# Reading a nanobody interface on a YdhG-like bacterial protein

The most distinctive feature of this site is an exposed arginine on a target helix, with a second arginine on a neighboring stretch of helix. Together they give a positively charged patch beside a greasy surface of leucine, valine and alanine. The target is a YdhG-like domain-containing protein from Bacteria, and the binder is a nanobody. Structures and outcomes alike are computed: the verdicts below rest on predicted interfaces, not on measured affinities, and whether any design really binds is unknown.

Target sequence: MAFQKASQESGPLAVRHFLDKLEHPLKQEIEVVRALILAAKPELNEHIKWNAPSFCLQQEDRITFNLKSRDSIRLIFHRGAKAKAPLGKGYLIEDASGLLDWAAPDRAIATFTGMADVEAKKAALADVVKAWLAKAGEES

Starting nanobody: QVQLQESGGGLVQPGGSLRLSCAASGTHTGWYSAGWYRQAPGKERELVASILSSGYAIYAESVEGRFTISRDNVKNTLYLQMNSLKPEDTAMYYCRDVEYNSWGQGTQVTVSS

The predicted pose of the binder on its target:
């Protein structure tokens, strides 16, 4: 209990510290994408997990950066670390814009390659964030 | 502990201007990721503008070119300059500080046709 309570109190300042030390060619884009996610769902909590900023709802990670590549950044949309029951049919959400590349019915990737790409995708990102968070918290 | 207080709202005619201020107090040490949101009756709260520590600004499409977000680190204050106001800009405006997970109480902006 005490250990988990302490880790749950980690948050936006830990993400800020991580970002201040980050050496990435797309650091400005990472900052903008973070801001867009939080704008779409201000209730999200954030912390550092898997060596990257991660956004949580109801104590489950839902959206996590993957910053391995130096010429792109990826957002991983998922349902957290714990195994979940398979979805019945189809993908977790509909993605009319085609923002997402699907790795599984409940796991998808959005990729950004520069500021122009972020600007072009920002409306789609907002829609996907809202739809994902509405559905990912529903256990099937 | 951080407290945010908005001011500068009011009644204005279409085409007019207002400047909103958000004063930060308490243990606030600087603006890193901050923004203005608004909420009209019966609608969800929406982003109006954000400013990052780099000075990069993000604007909602509906306000781009008319509104300018800025900050003054000496006064520890966030600003929103609102020009060419329209009736659809009528809402309660809130400031937000991301790193301190803090919101202000809001200031009303009313643009009467």
């Amino acid at each position: 209990m005490a250990f988990q309570k302490a880790s749950q109190e980690s948050g936006p300042l830990a993400v800020r510290h991580f970002l201040d030390k980050l050496e990435h060619p797309l650091k400005q884009e990472i900052e903008v994408v973070r801001a867009l996610i939080l704008a779409a769902k201000p209730e999200l909590n954030e912390h550092i997990k898997w060596n990257a900023p991660s956004f949580c709802l109801q104590q489950e990670d839902r959206i996590t950066f993957n910053l391995k590549s130096r010429d792109s950044i990826r957002l991983i949309f998922h349902r957290g670390a714990k195994a979940k029951a398979p979805l019945g049919k189809g993908y977790l959400i509909e993605d009319a814009s085609g923002l997402l590349d699907w790795a599984a019915p409940d796991r998808a990737i959005a990729t950004f390659t520069g500021m122009a790409d972020v600007e072009a995708k920002k409306a789609a990102l907002a829609d996907v964030v809202k739809a994902w968070l509405a559905k990912a918290g529903e256990e099937s | 502990q951080v407290q945010l207080q908005e001011s500068g709202g009011g009644l204005v005619q279409p085409g007019g201007s207002l400047r909103l201020s958000c004063a930060a107090s308490g243990t606030h040490t600087g603006w890193y990721s901050a923004g203005w949101y608004r909420q009209a009756p019966g609608k969800e709260r929406e982003l109006v503008a954000s400013i990052l520590s780099s000075g990069y600004a993000i604007y909602a499409e509906s306000v781009e070119g008319r509104f300018t977000i800025s900050r003054d680190n000496v006064k520890n204050t966030l600003y929103l300059q609102m020009n060419s106001l329209k009736p659809e800009d009528t809402a309660m405006y809130y400031c937000r500080d991301v790193e301190y997970n803090s919101w202000g109480q809001g200031t009303q902006v009313t643009v009467s046709s």

Residues are numbered sequentially along each chain, not by an antibody scheme. The two arginines are the target's R16 and R34. In the starting design, binder E99 in CDR3 forms salt bridges with both, and binder S33 in CDR1 hydrogen-bonds to both. Binder Y32 lies against R16. On the greasy side, CDR2 residues L52, Y56 and I58 cover target E31, V32 and L36, while V98 in CDR3 meets L38. Framework residues Y37, L47 and W103 and CDR3 residue R96 line the edge around target A39 and P42. This starting design is the first reference.

## CDR3 beside L38 and the arginines

The first design carries V98->P. V98 sits in CDR3, where its small aliphatic side chain rests against target L38. The mutation is predicted to diminish binding, and the reference stays as it is. P98 makes only slight contact with L38 and P12, and binder S33 loses its hydrogen bond to R34. Proline's rigid ring probably suits this stretch of loop less well than valine does.

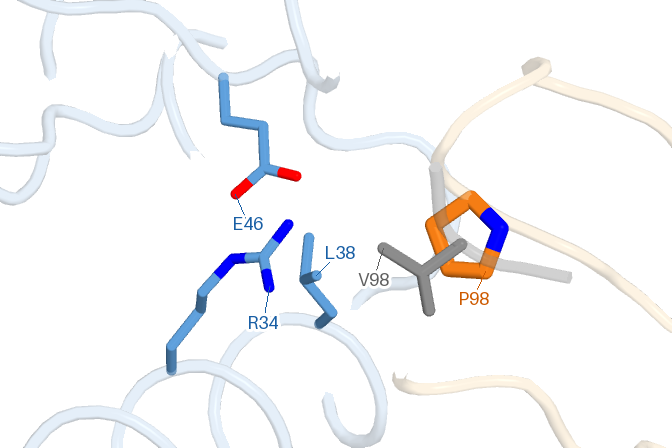
Close-up of V98->P, with the old side chain in gray, the new one in orange and target residues R34, L38 and E46 in blue. Each close-up shows one of several predicted models, with close polar atoms joined by dashes; the text goes by what most predictions agree on, which may be fewer bonds.

The next design combines Y56->M + Y59->Q + R96->E + E99->D. In the reference, Y56 packs against target V32 and M115 and hydrogen-bonds to E119; Y59 has no steady contact; R96 lies on P42 and hydrogen-bonds to its backbone; E99 holds R16 and R34. Binding is predicted to fall sharply with this set, which is not carried forward. The model no longer settles on a dependable interface, so the new contacts cannot be read. Methionine lacks the hydroxyl that tyrosine offers E119, which may contribute, but four mutations arrive together and none can be singled out.

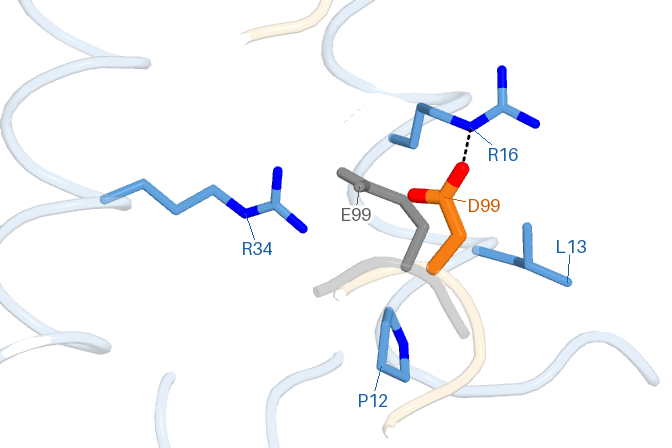
Close-up of E99->D from the four-mutation design, with target residues P12, L13, R16 and R34.

V98->H returns to the contact with target L38, replacing valine with a larger, polar, aromatic ring. This single mutation is predicted to diminish binding strongly, and the reference is unchanged. No reliable placement of H98 emerges. A likely reason is that a polar ring is a poor partner for the leucine that valine covers.

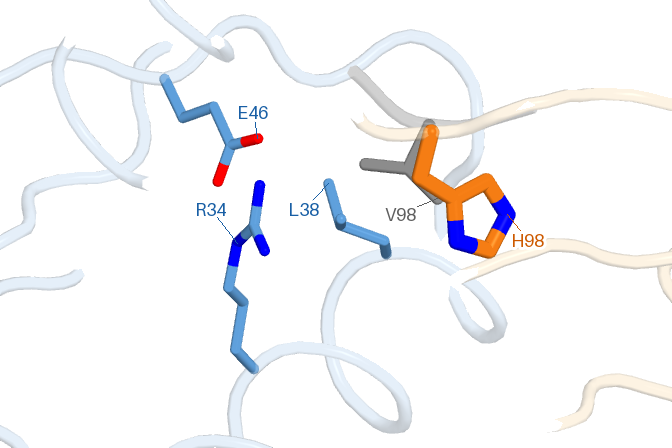
Close-up of V98->H, with target residues R34, L38 and E46.

## The CDR2 tip and the center of CDR1

S54->D changes a residue at the tip of CDR2. S54 only brushes target Q28, and the mutation puts a negative charge there. Predicted binding is essentially unchanged, so the reference keeps serine. D54 grazes Q28 just as S54 does, and with so little contact at stake the added charge probably has little to act on.

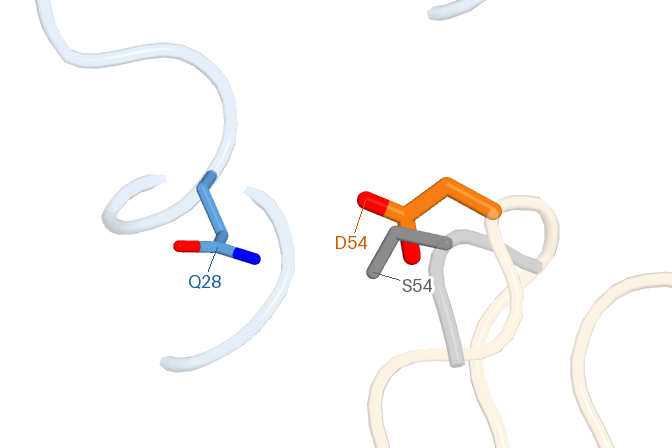
Close-up of S54->D, with target residue Q28.

S33->V moves to CDR1. S33 is a small polar residue that hydrogen-bonds to R16 and R34, and valine trades that polarity for a modest greasy side chain. The mutation is predicted to leave binding about where it was, and it is not adopted. V33 lightly touches R34 and A35. Elsewhere, binder Y32 gains a hydrogen bond to E31 while E99 loses its salt bridge with R16. The likely reading is that gains and losses roughly cancel.

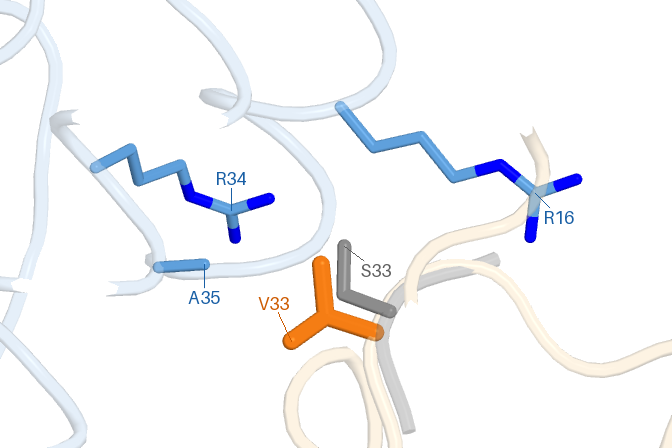
Close-up of S33->V, with target residues R16, R34 and A35.

## The far end of CDR3 and its acid

N101->S shortens a polar side chain near the end of CDR3. N101 has no steady contact with the target in the reference. The mutation is predicted to boost binding, and S101 is carried forward into a new reference. The serine just reaches target P12, too light a touch to explain the gain. The contacts leave the cause open.

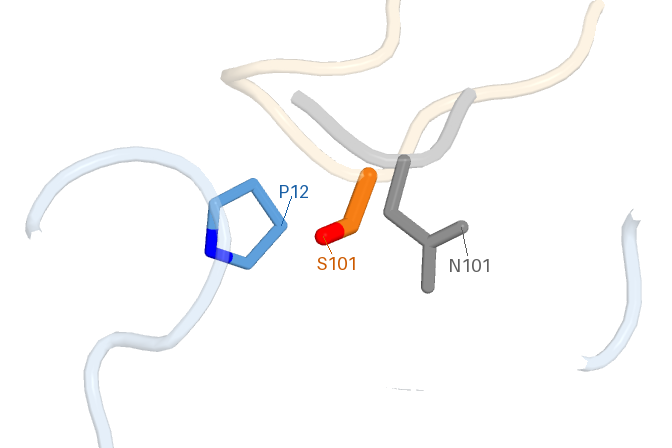
Close-up of N101->S, with target residue P12.

E99->D now appears alone, on the reference with S101. E99 packs against R16 and forms salt bridges with R16 and R34; aspartate keeps the negative charge on a side chain one carbon shorter. Here the mutation is predicted to diminish binding, and E99 stays. D99 still holds both arginines, so the loss does not come from a missing salt bridge. Binder S33 gives up its hydrogen bond to R16, while S53 gains one to E31. The shorter acid may disturb its surroundings, though the contacts only hint at this.

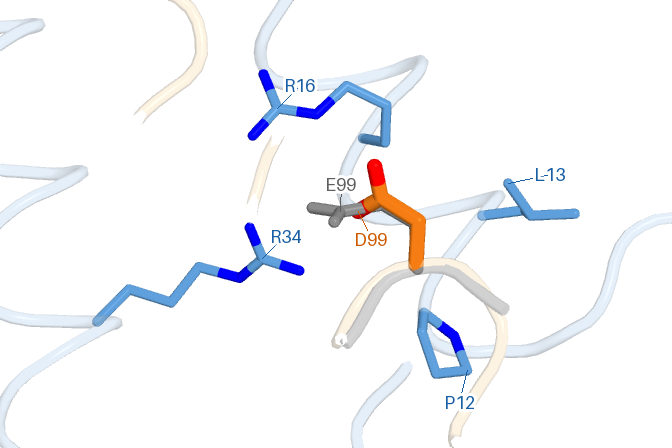
Close-up of E99->D on the reference with S101, with target residues P12, L13, R16 and R34.

## The greasy face from E31 to A35

L52->K changes the CDR2 leucine that packs against target E31 and V32. Lysine is long and charged, and an acid lies close by. Even so, the mutation is predicted to weaken binding severely, and L52 is retained. The modelled complex gives no trustworthy position for K52. Putting a charge where leucine covers V32 is probably costly, and the nearby E31 does not appear to make up for it.

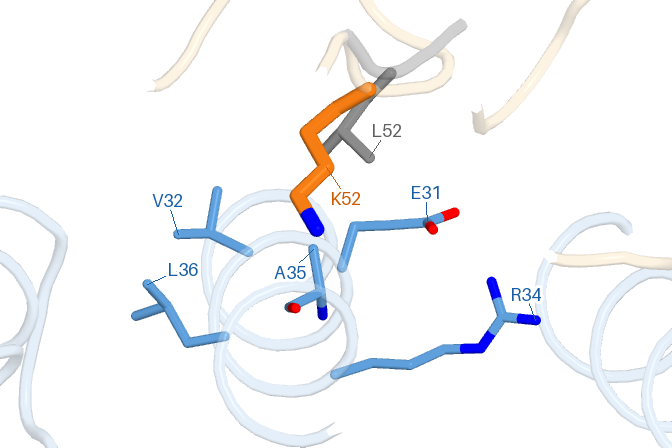
Close-up of L52->K, the variant laid onto the earlier design's pose, with target residues E31, V32, R34, A35 and L36.

S33->L revisits the center of CDR1 with a larger aliphatic side chain. The reference serine hydrogen-bonds to R16 and R34, and leucine cannot replace those bonds. The mutation is predicted to boost binding, and L33 joins S101 in the new reference. L33 now packs firmly against target A35, while binder R96 loses a hydrogen bond to the backbone of L38. Leucine's extra size likely lets it cover A35 in a way that the smaller valine did not.

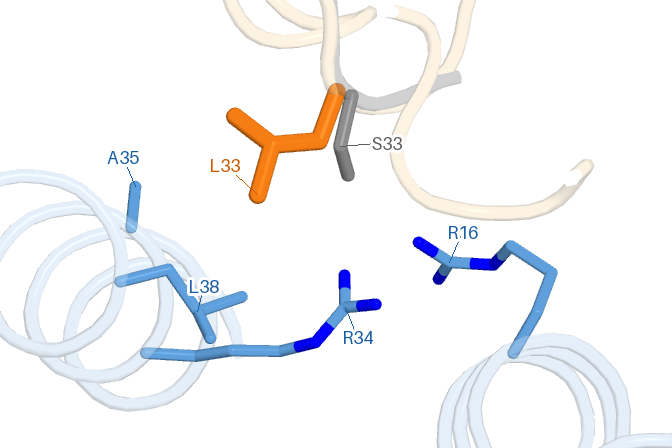
Close-up of S33->L, with target residues R16, R34, A35 and L38.

## Charge and packing around R16

E99->D is now placed on the reference that carries L33 and S101. As before, E99 packs against R16 and bridges R16 and R34. This time the mutation is predicted to make no real difference, and the reference keeps E99. D99 packs against L13 and R16 and retains the salt bridge with R16, but not the one with R34. The same substitution scored as a loss when residue 33 was serine, so its effect probably depends on its neighbors.

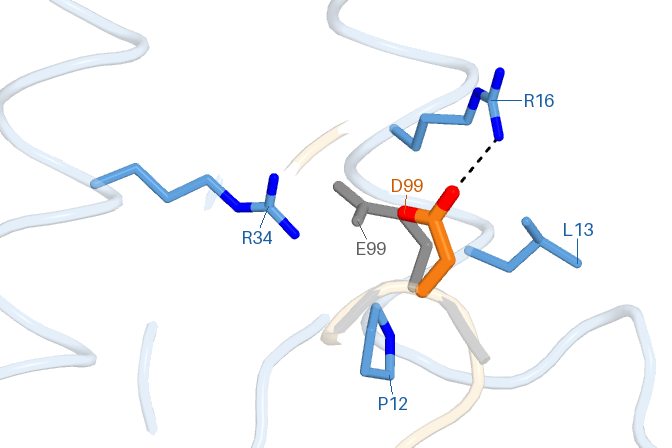
Close-up of E99->D on the reference with L33 and S101, with target residues P12, L13, R16 and R34.

A four-part design follows: L52->Q + Y56->H + V98->I + E99->D. L52 covers E31, V32 and A35; Y56 packs on V32 and hydrogen-bonds to E119; V98 rests on L38; E99 engages the two arginines. Together these mutations are predicted to diminish binding greatly, and none is kept. The computed interface is too uncertain to assign new contacts. Swapping L52 for a polar amide is a plausible contributor, given its greasy surroundings, but the set does not isolate it.

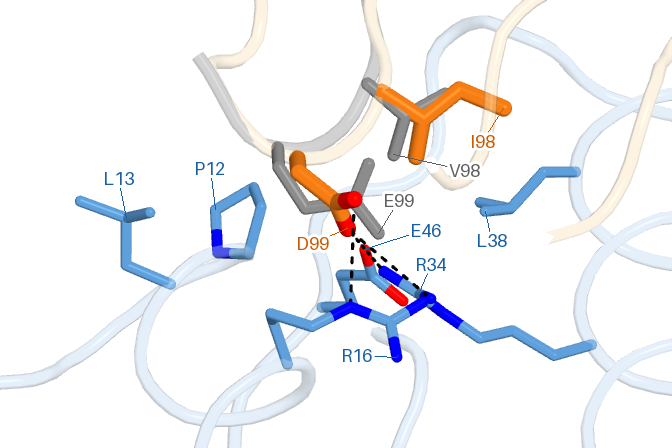
Close-up of V98->I and E99->D from the four-mutation design, with target residues P12, L13, R16, R34, L38 and E46.

Y32->K replaces a CDR1 tyrosine that packs against target R16. Lysine gives up the aromatic ring and brings a positive charge close to another positive charge, with target D20 also nearby. Predicted binding hardly moves, and Y32 remains in the reference. K32 still packs along R16 but forms no salt bridge with D20. Its long carbon chain can probably stand in for some of the tyrosine's contact.

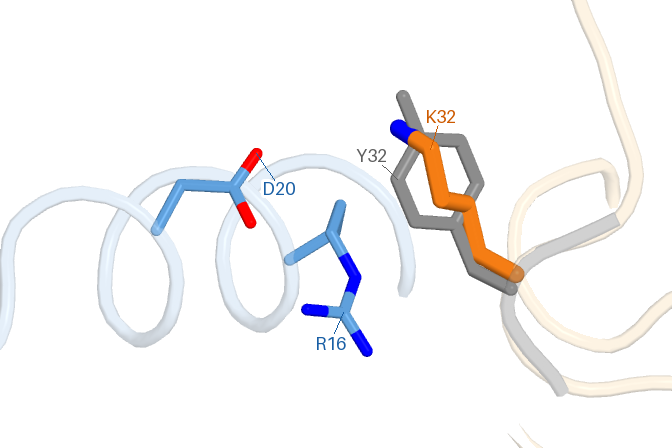
Close-up of Y32->K, with target residues R16 and D20.

## Several loops at once

The next design joins L33->N + A57->K + V98->I + S101->N. L33 packs on A35, A57 has no steady contact, V98 rests on L38, and S101 lightly touches P12. The combination is predicted to diminish binding, leaving the reference as it was. N33 only skims R34, A35 and L38, whereas I98 keeps the contact with L38 and N101 still brushes P12. K57 reaches nothing steadily, R96 loses its packing on P42, and binder E44 comes near target E43, a pairing of like charges. The weaker cover over A35 fits the loss of a greasy side chain at position 33, but the result belongs to the whole set.

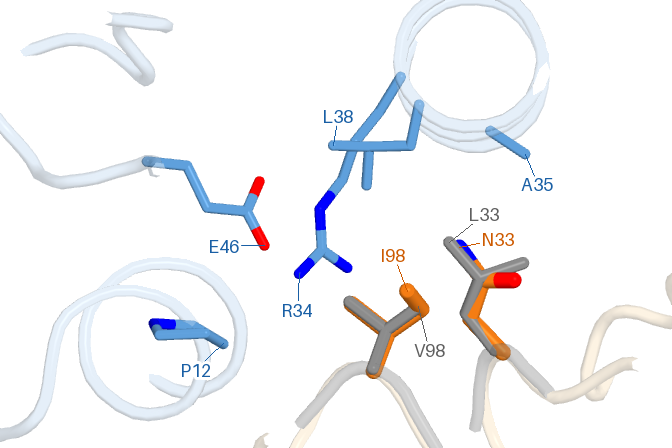
Close-up of L33->N and V98->I from the four-mutation design, with target residues P12, R34, A35, L38 and E46.

L52->Y + Y56->K + I58->F + E99->W changes three CDR2 positions and the CDR3 acid. L52 covers E31, V32 and A35; Y56 packs on V32 and hydrogen-bonds to E119; I58 sits on A35 and L36; E99 pairs with R16 and R34. The set is predicted to cut binding drastically and is set aside. No dependable contacts can be assigned to the new residues. Tryptophan cannot supply the negative charge that E99 offers the arginines, a likely part of the problem, although the other three mutations are not separated from it.

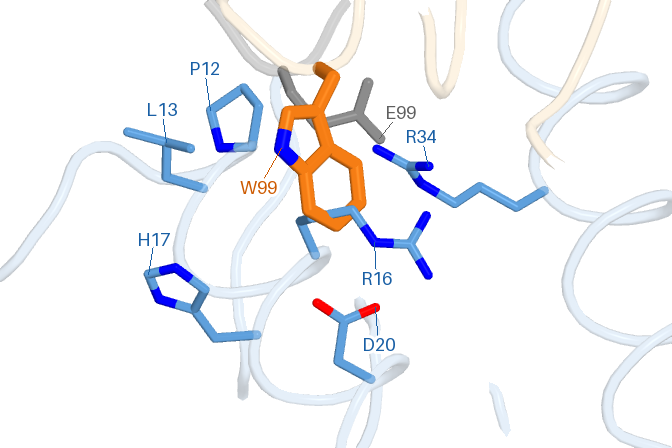
Close-up of E99->W, the variant laid onto the earlier design's pose, with target residues P12, L13, R16, H17, D20 and R34.

Another combination, G30->P + W31->F + Y32->K + E99->D, changes three neighboring CDR1 residues and the CDR3 acid. G30 and W31 have no steady contact with the target, Y32 packs on R16, and E99 packs on R16 while bridging R16 and R34. Together the mutations are predicted to boost binding, and all four enter the reference. K32 stays against R16 and now forms a salt bridge with D20. D99 keeps both arginine salt bridges and adds a backbone-to-backbone hydrogen bond with L13. P30 and F31 still make no steady contact. There are costs too: R96 loses its contacts with P42, V98 no longer packs on L38, and E44 again lies near E43. The new opposite-charge pair with D20 may help, but the benefit cannot be assigned to any one mutation.

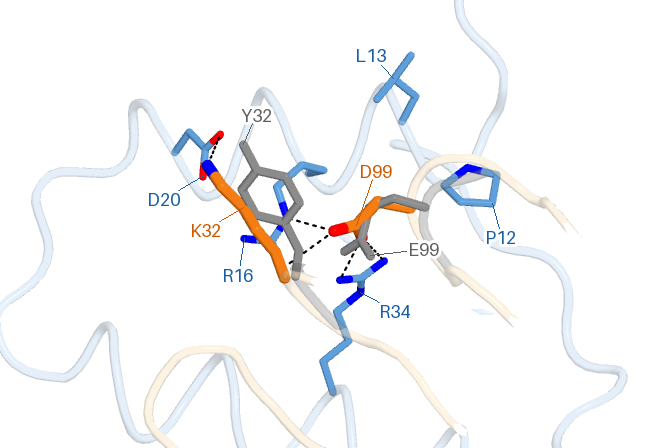
Close-up of Y32->K and E99->D from the four-mutation design, with target residues P12, L13, R16, D20 and R34.

## The assembled interface

This last reference is the overall best. It carries G30->P + W31->F + Y32->K + S33->L + E99->D + N101->S, and it is predicted to bind far better than the starting design.

Final nanobody: QVQLQESGGGLVQPGGSLRLSCAASGTHTPFKLAGWYRQAPGKERELVASILSSGYAIYAESVEGRFTISRDNVKNTLYLQMNSLKPEDTAMYYCRDVDYSSWGQGTQVTVSS

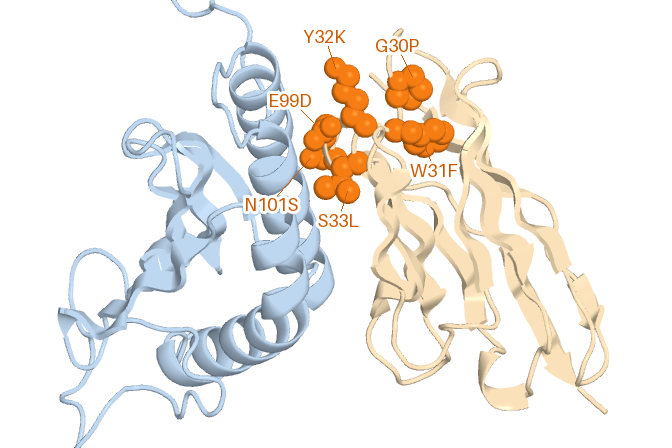
The whole final complex, with the target in pale blue, the binder in pale orange and the side chains that differ from the start shown as orange spheres.

## What this target wants from a binder

The predictions favor a binder that pairs charge with the target's arginines and lays greasy side chains over the helix surface beside them. At binder position 99, they favor an acid facing R16 and R34. Glutamate and aspartate can both serve, but aspartate's value shifts with its surroundings: alone it is predicted to be harmful or neutral, and it helps only as part of a set. Tryptophan there appears only in a failing combination, so its own effect is unproven.

At position 33, leucine is favored for covering A35. Valine is about equal to the original serine, and asparagine appears only in a weaker set. At position 52, leucine suits the surface formed by E31, V32 and A35. Lysine is strongly disfavored, and glutamine and tyrosine occur only in combinations that fare badly. Y56, beside V32 and E119, and I58, over A35 and L36, are sensible to keep, though neither is tested alone.

At position 98, valine is a safer choice than proline or histidine. Isoleucine can keep the L38 contact but is never isolated, and the best design does without that contact. Lysine at position 32 is neutral alone and can reach D20 in the final combination. Serine at position 101 is favored over asparagine, for reasons the contacts do not reveal. The edge near Q28 tolerates either serine or aspartate at position 54.

Above all, the predictions advise against putting a charge in place of L52 or a polar ring in place of V98. They also favor judging a mutation again when its neighbors change, as the acid at position 99 shows.